The target is a 2Fe-2S ferredoxin from Albugo.

Target sequence: MWHRSVHINFKNPDDTIAQVKAHTGMSILEVAHQNEIELEGACESSMACSTCHVILEDDVYESLEPACEDEEDMLDMAFGLTDTSRLGCQVIVNKEMEGTTVSHLLSEILV

Starting Fv, numbered sequentially along each chain: VH: EVQLVESGGGLVQPDGSLRLSCAVSGYQGAKIGVLNWIRQAPGKGLEWVASVLPFGIKNYNPSVKGRITISRDDSKNTFYLQMNSLRAEDTAVYYCARGGILDTGIVLAVWGQGTLVTVSS VL: DIQLTQSPSSLSASVGDRVTITCRASQSISKSIFKVLNWYQQKPGKAPKLLIYAADKLVSGVPSRFSGSGSGTDFTLTISSLQPEDFATYYCQQYYRKLLTFGQGTKVEIK

A model of the two together, with the target as the first chain:
């Protein structure tokens, strides 16, 4: 009863979707890591990079506490920054996120 | 090997319009991720114009905002740059360039040959 | 917004010389663990070509005489032993807050 799960849809840059079971209290980055979603987390949740940048739906974004100044500064480096962008390491799964879609922009270098 | 080929350049009068195309080839069934338009006026440096990203995200250089529209047609592997209200300072070679994500940045790894746009009365 | 200033604007050197080009950013994105600066080579009448990414990583097929270094606001491109085919203009580039920015370029001429 205390450890609820929700279903979250990870949307990849190619528009494919992977639905995963996510436990409340985990970060979006942790959920992605456990489910083999290719969401990068190079700074290991230290807010020293923007590789865990995710794009949230409006209602989920508005339900979260606003990003702190350190997160906003790091988001300024994020590729594809949007009005509903957050760092996935700072977004904690809650029950309001049932069925939500979380989009990410990880791609490989073509060199 | 991914290749980019620009087309649609030419001579146009001031206040005219022109649509540039960037055709992408060499991907086996993969969607095209990010495309950028970069321009270079004769004898000048490189200037970023616009980018189109997944999920309908578009970014523009403030210097061209309101006159230039970037778009994509994934079914044709083609990207477009619609330029309106053209001015003499828009005279340049226009390149399309495909960016990969390198950690937290945009890297312009693949470039087309360029197409010349000349705006003269 | 980031402004990138390259030094020198042009230079002439002999074959075999060590050449150093600098790129200075108007502000640092130093909170990141990544060095997000790229270098391009452009020969007359040709499209630019990526040489170095992430400040110091050499693109496959680029000669090892090219190297990059730097962090914060100050970055360098070094050609350890200049060759005739290195006659070109070199550009640095960053991405920050939805904008791609290029340096003004450095023209390298061979004596």
């Amino acid at each position: 009863m205390w450890h609820r799960s929700v279903h979250i849809n990870f949307k990849n840059p190619d528009d494919t979707i992977a639905q995963v079971k996510a436990h409340t209290g985990m970060s979006i980055l942790e959920v992605a890591h456990q489910n083999e979603i290719e969401l990068e987390g190079a700074c290991e949740s230290s807010m020293a990079c923007s590789t865990c940048h995710v794009i949230l739906e409006d209602d989920v974004y508005e339900s979260l506490e606003p990003a702190c100044e350190d997160e906003e500064d790091m988001l300024d480096m994020a590729f594809g920054l949007t009005d509903t962008s957050r760092l996935g390491c700072q977004v904690i799964v809650n029950k309001e996120m049932e069925g939500t879609t979380v989009s990410h922009l990880l791609s490989e270098i073509l060199v | 090997e991914v290749q980019l080929v620009e087309s649609g350049g030419g001579l146009v009068q001031p206040d005219g319009s022109l649509r540039l195309s960037c055709a992408v080839s060499g991907y086996q069934g993969a969607k095209i991720g990010v495309l950028n338009w970069i321009r270079q006026a004769p004898g000048k440096g490189l200037e970023w114009v616009a980018s189109v990203l997944p999920f309908g995200i578009k970014n523009y250089n403030p210097s061209v905002k309101g006159r230039i529209t970037i778009s994509r047609d994934d079914s044709k592997n083609t990207f477009y740059l619609q330029m309106n209200s053209l001015r003499a300072e828009d005279t340049a070679v226009y390149y399309c360039a495909r960016g990969g994500i390198l950690d937290t940045g945009i890297v312009l790894a693949v470039w087309g040959q360029g197409t010349l746009v000349t705006v003269s009365s | 917004d980031i402004q990138l200033t390259q030094s020198p604007s042009s230079l002439s050197a002999s074959v075999g010389d060590r050449v150093t080009i600098t790129c200075r950013a108007s502000q640092s994105i130093s909170k990141s663990i990544f060095k997000v600066l790229n270098w391009y080579q452009q020969k007359p009448g040709k499209a630019p070509k990526l040489l170095i990414y992430a400040a110091d990583k050499l693109v496959s097929g680029v000669p090892s005489r090219f190297s990059g270094s730097g962090s914060g606001t100050d970055f360098t491109l070094t050609i350890s032993s200049l060759q005739p085919e290195d006659f070109a203009t070199y550009y640095c580039q960053q991405y920050y807050r939805k904008l791609l920015t290029f340096g003004q370029g450095t023209k390298v001429e061979i004596k």

All structures and outcomes here are computed, and none has been checked by experiment.

In the first mutant, VL I33F is predicted to compromise binding. VL I33 sits in CDR-L1, touching target A42 and C43 and making a backbone hydrogen bond with A48. The phenylalanine gives all that up and lies against M77 instead, so the ring may fit poorly where the isoleucine was. The starting design remains the template.

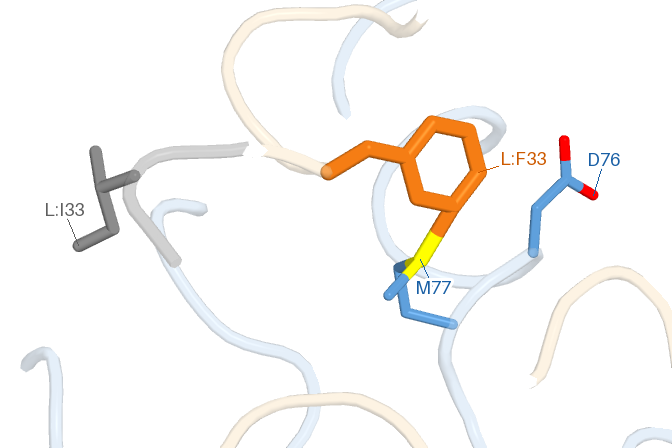
VL I33F near target D76 and M77, with the old side chain gray, the new one orange and target residues blue. Here and below, any dashes link polar atoms that lie close in one sampled model; the discussion ignores those that don't recur across predictions.

Here's my read on VH P54F, VH D103F and VL F34L together: probably a large loss in predicted affinity. In the template, VH P54 rests on target P13 and L105, VH D103 grazes T51, and VL F34 covers A42, C49 and T51. The mutant has no reliable pose, so I can't single out a culprit.

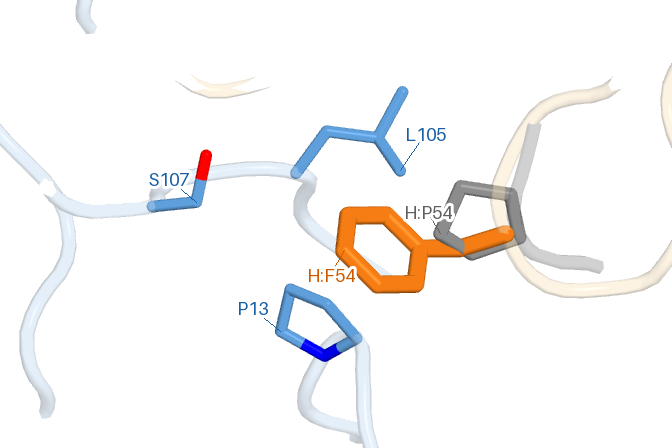
VH P54F overlaid on the earlier pose, with target P13, L105 and S107.

Within CDR-H3, the VH T104M change increases predicted affinity. The threonine only brushes target S50 and M77, while the longer, flexible methionine reaches C49. VL V59 also picks up target V111, though VH I101 loses a hydrogen bond to S107. The added nonpolar contact plausibly outweighs that loss, and this mutant becomes the template.

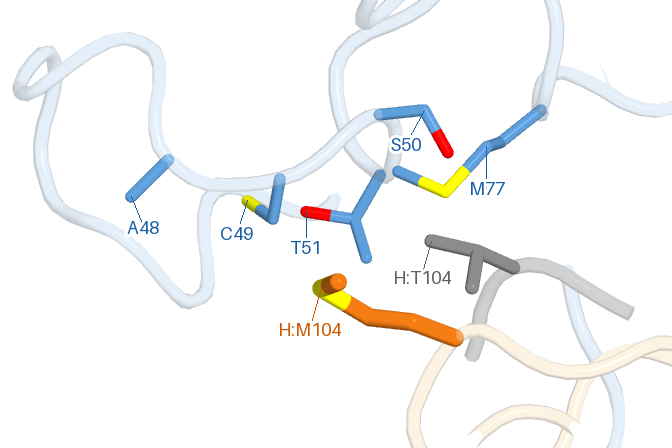
VH T104M beside target A48, C49, S50, T51 and M77.

The next mutant carries VH V34R, and its modelled grip loosens. The CDR-H1 valine touches target F79, whereas the arginine hydrogen-bonds to the D76 backbone. The pose shifts, pulling VH L53 off F79 and VH P54 off P13 and L105. A long, charged side chain seems a poor substitute beside that aromatic ring.

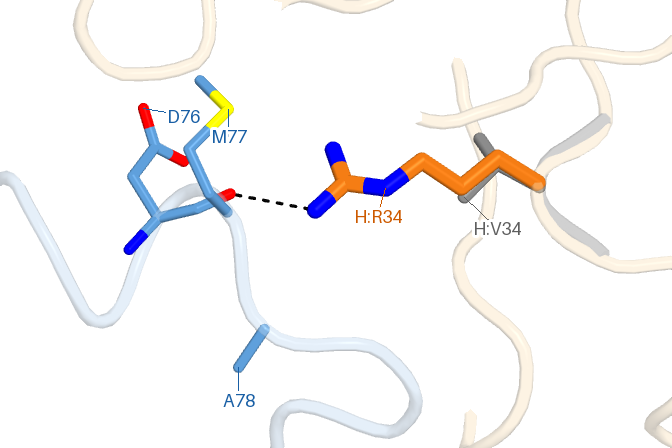
VH V34R with target D76, M77 and A78, the old binder overlaid on the new pose.

In the predictions, VH L53T appears to compromise binding severely. This CDR-H2 leucine also leans on target F79, and with threonine no dependable pose emerges. The shorter, more polar side chain presumably can't cover the ring.

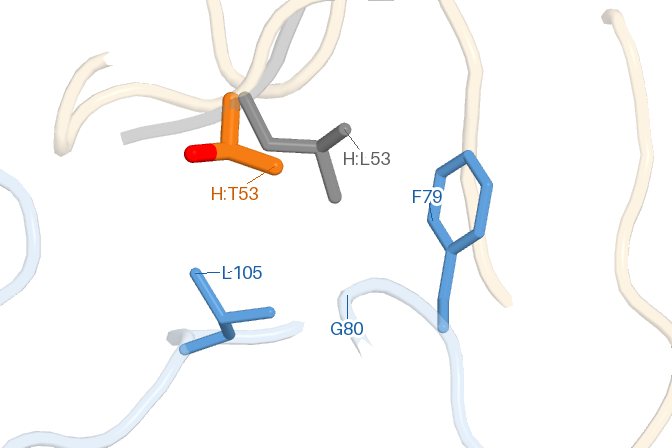
VH L53T overlaid on the earlier pose, with target F79, G80 and L105.

My read on VH F55Y is a probable drop in computed affinity. The CDR-H2 phenylalanine nestles between target K11, N12 and P13 and the stretch S103, H104 and L105. Tyrosine keeps those contacts and adds hydrogen bonds to the backbone of K11, N12 and H104, while VL V59 loses target V111. The contacts don't really explain the drop.

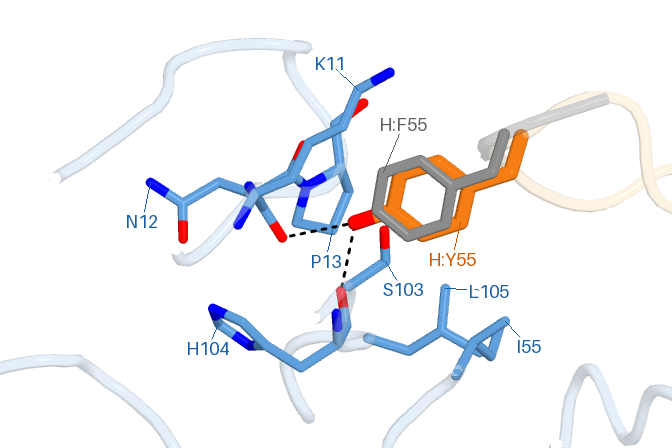
VH F55Y among target K11, N12, P13, I55, S103, H104 and L105.

In CDR-L3, the VL Y95R change sharply decreases predicted affinity. The tyrosine lies against target M77, A78 and F79 and hydrogen-bonds to the A78 backbone. The arginine mutant can't be placed with confidence, perhaps because this largely nonpolar patch offers little to a positive charge.

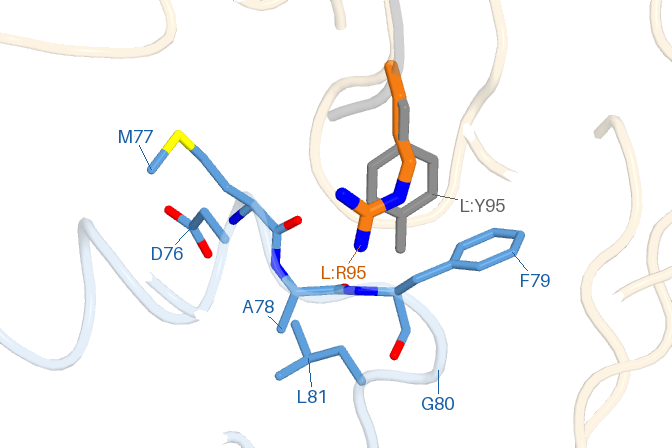
VL Y95R overlaid on the earlier pose, with target residues D76 through L81.

With VH F55W, the modelled grip becomes far looser. Tryptophan keeps the phenylalanine's contacts, reaches target I55, and hydrogen-bonds to D15 and the N12 backbone. Elsewhere, VL Y96 loses its hydrogen bond to target D76. The bulkier ring may strain the fit, but the contacts alone don't account for so large a loss.

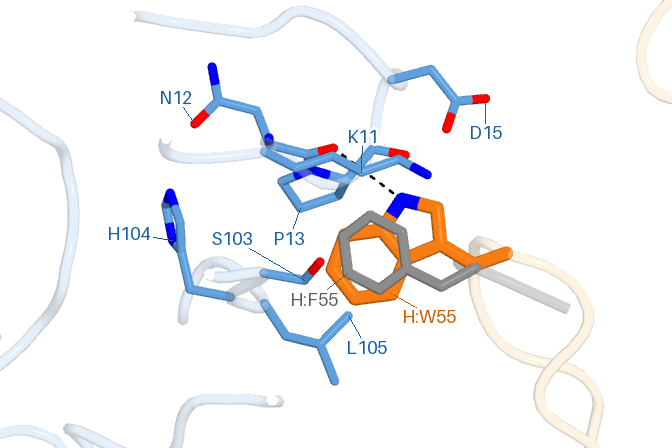
VH F55W among target K11, N12, P13, D15, S103, H104 and L105.

Together, VH L53S, VH R98E and VH A109W are predicted to compromise binding. The binder adopts a different pose. VH S53 trades target F79 for M77 and a hydrogen bond to the D76 backbone, VH E98 loses the arginine's salt bridge with target E108, and VH W109 lies on C43 and C49 where the alanine touched L110. Any of these could contribute.

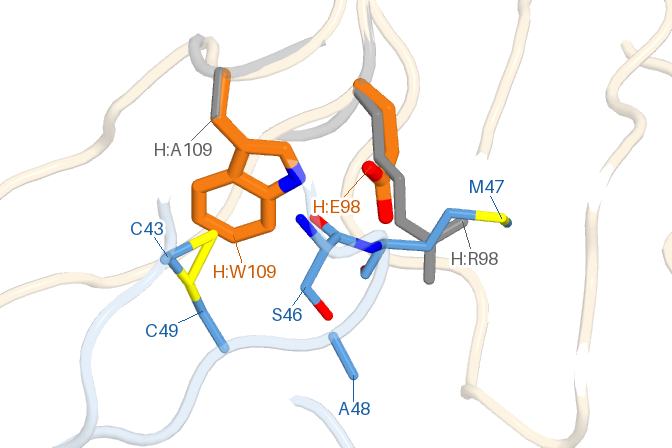
VH A109W and VH R98E with target C43, S46, M47, A48 and C49, the old binder overlaid on the new pose.

For VL K98N, my read is a probable gain in predicted affinity. The CDR-L3 lysine simply rests on target L81. Asparagine keeps that contact and hydrogen-bonds to the L81 backbone, while VL Y95 switches its hydrogen bond from target A78 to G80. A short, neutral amide seems well suited to this loop's backbone, and the mutant becomes the template.

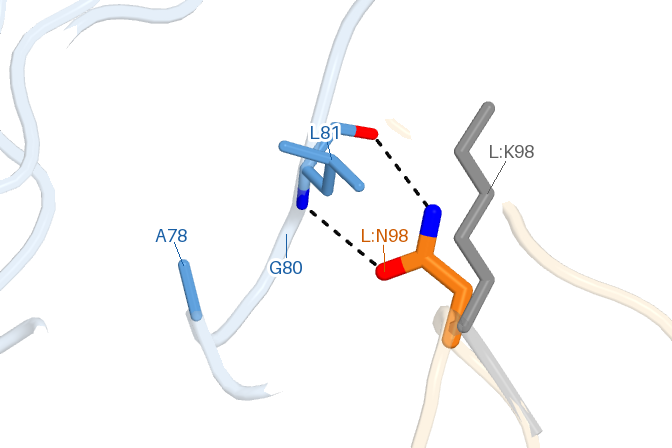
VL K98N beside target A78, G80 and L81.

Combining VH D103E, VL Y96F and VL N98D greatly decreases predicted affinity, and the pose shifts. VH E103 only skims target S50 and T51, where the aspartate had no stable contact. VL F96 stays on D76 but loses the tyrosine's hydrogen bond, and VL D98 loses the one to L81. Neither new side chain can normally donate a hydrogen bond, which may matter, though the effects aren't separated.

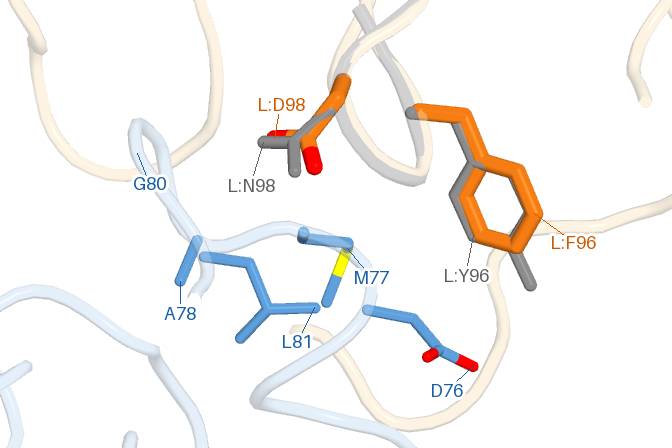
VL N98D and VL Y96F with target D76, M77, A78, G80 and L81.

The template next receives VH L102F, VL I29S and VL Y95R, and its modelled grip is greatly loosened. The original residues touch target E108 and V111, M77, and F79, respectively. No trustworthy pose remains. VL Y95R did the same alone, so it may be enough here too, leaving the other changes hard to judge.

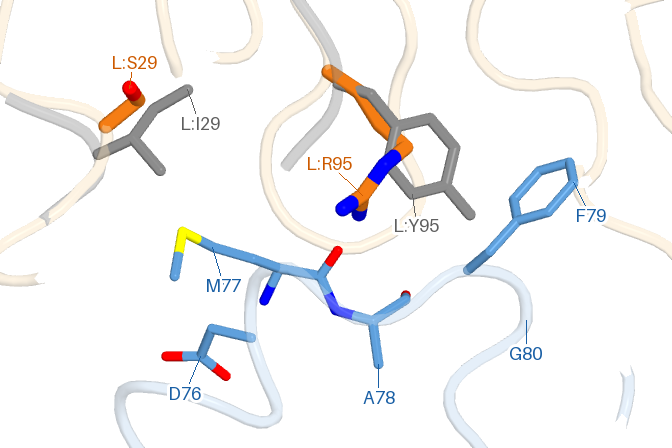
VL Y95R and VL I29S overlaid on the earlier pose, with target residues D76 through G80.

As modelled, VH F55L, VL Y96V and VL N98A together appear to weaken binding. VH L55 keeps target K11, P13 and L105 but lets go of N12, S103 and H104. VL V96 loses the hydrogen bond to D76, VL A98 no longer holds L81, and the pose shifts. All three side chains are smaller and lose interactions, so the cost may be shared.

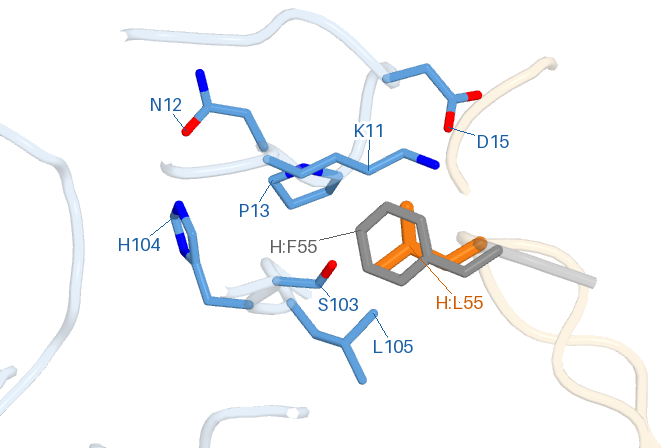
VH F55L with target K11, N12, P13, D15, S103, H104 and L105.

Here's my read on VH F55Y, VL I33F and VL Y95Q together: probably a gain in predicted affinity. VH Y55 again hydrogen-bonds to the backbone of target K11, N12 and H104. VL F33 touches A48, whereas the isoleucine has no stable contact in this template. VL Q95 stays on F79 and hydrogen-bonds to the M77 backbone instead of G80. The pose shifts, bringing VH W48 and VH S51 onto target F79 as VH V34 leaves it.

Two of these changes lost ground alone in earlier templates, so context seems to matter, but VL Y95Q is never tested alone and can't claim the credit. All three go into the template.

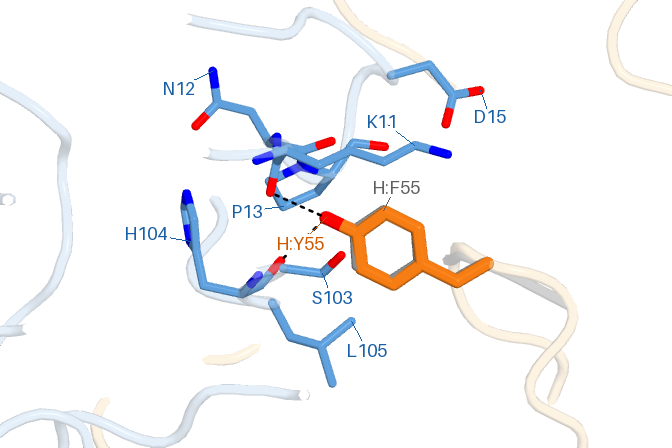
VH F55Y with target K11, N12, P13, D15, S103, H104 and L105.

In CDR-L3, the VL L99T change leaves predicted affinity about the same. Leucine and threonine both only graze target F79, which likely explains the tolerance, although a few CDR-H3 contacts drop away. The template keeps its leucine.

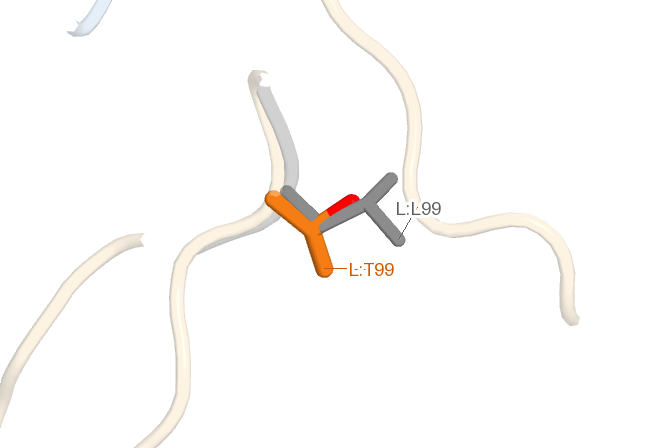
VL L99T, with no target residue near enough to be drawn.

The best design carries VH F55Y, VH T104M, VL I33F, VL Y95Q and VL K98N. It has a confidently modelled interface and is predicted to bind far better than the start.

Final sequence: VH: EVQLVESGGGLVQPDGSLRLSCAVSGYQGAKIGVLNWIRQAPGKGLEWVASVLPYGIKNYNPSVKGRITISRDDSKNTFYLQMNSLRAEDTAVYYCARGGILDMGIVLAVWGQGTLVTVSS VL: DIQLTQSPSSLSASVGDRVTITCRASQSISKSFFKVLNWYQQKPGKAPKLLIYAADKLVSGVPSRFSGSGSGTDFTLTISSLQPEDFATYYCQQQYRNLLTFGQGTKVEIK

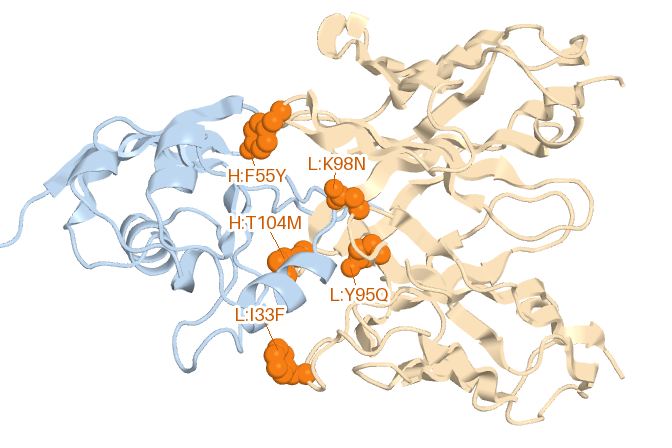
The final complex, with the target pale blue, the binder pale orange and the changed side chains as orange spheres.

The predictions favor a binder that surrounds target F79 with mostly nonpolar side chains, including VH L53, VH I101 and VH I106. They also favor methionine at VH 104, which ends up against target S50, T51, H53 and A78. Along the target backbone from M77 to L81, neutral hydrogen-bonding side chains do well: asparagine at VL 98 and, in combination, glutamine at VL 95.

The site between target K11 and L105 suits a single aromatic ring at VH 55, with phenylalanine or tyrosine depending on context. The best design also keeps salt bridges from VL K31 to target D70 and from VL R97 to D76, though neither is tested directly. The predictions argue against arginine at VH 34 or VL 95, a small polar residue at VH 53, and tryptophan at VH 55, even where the change adds hydrogen bonds.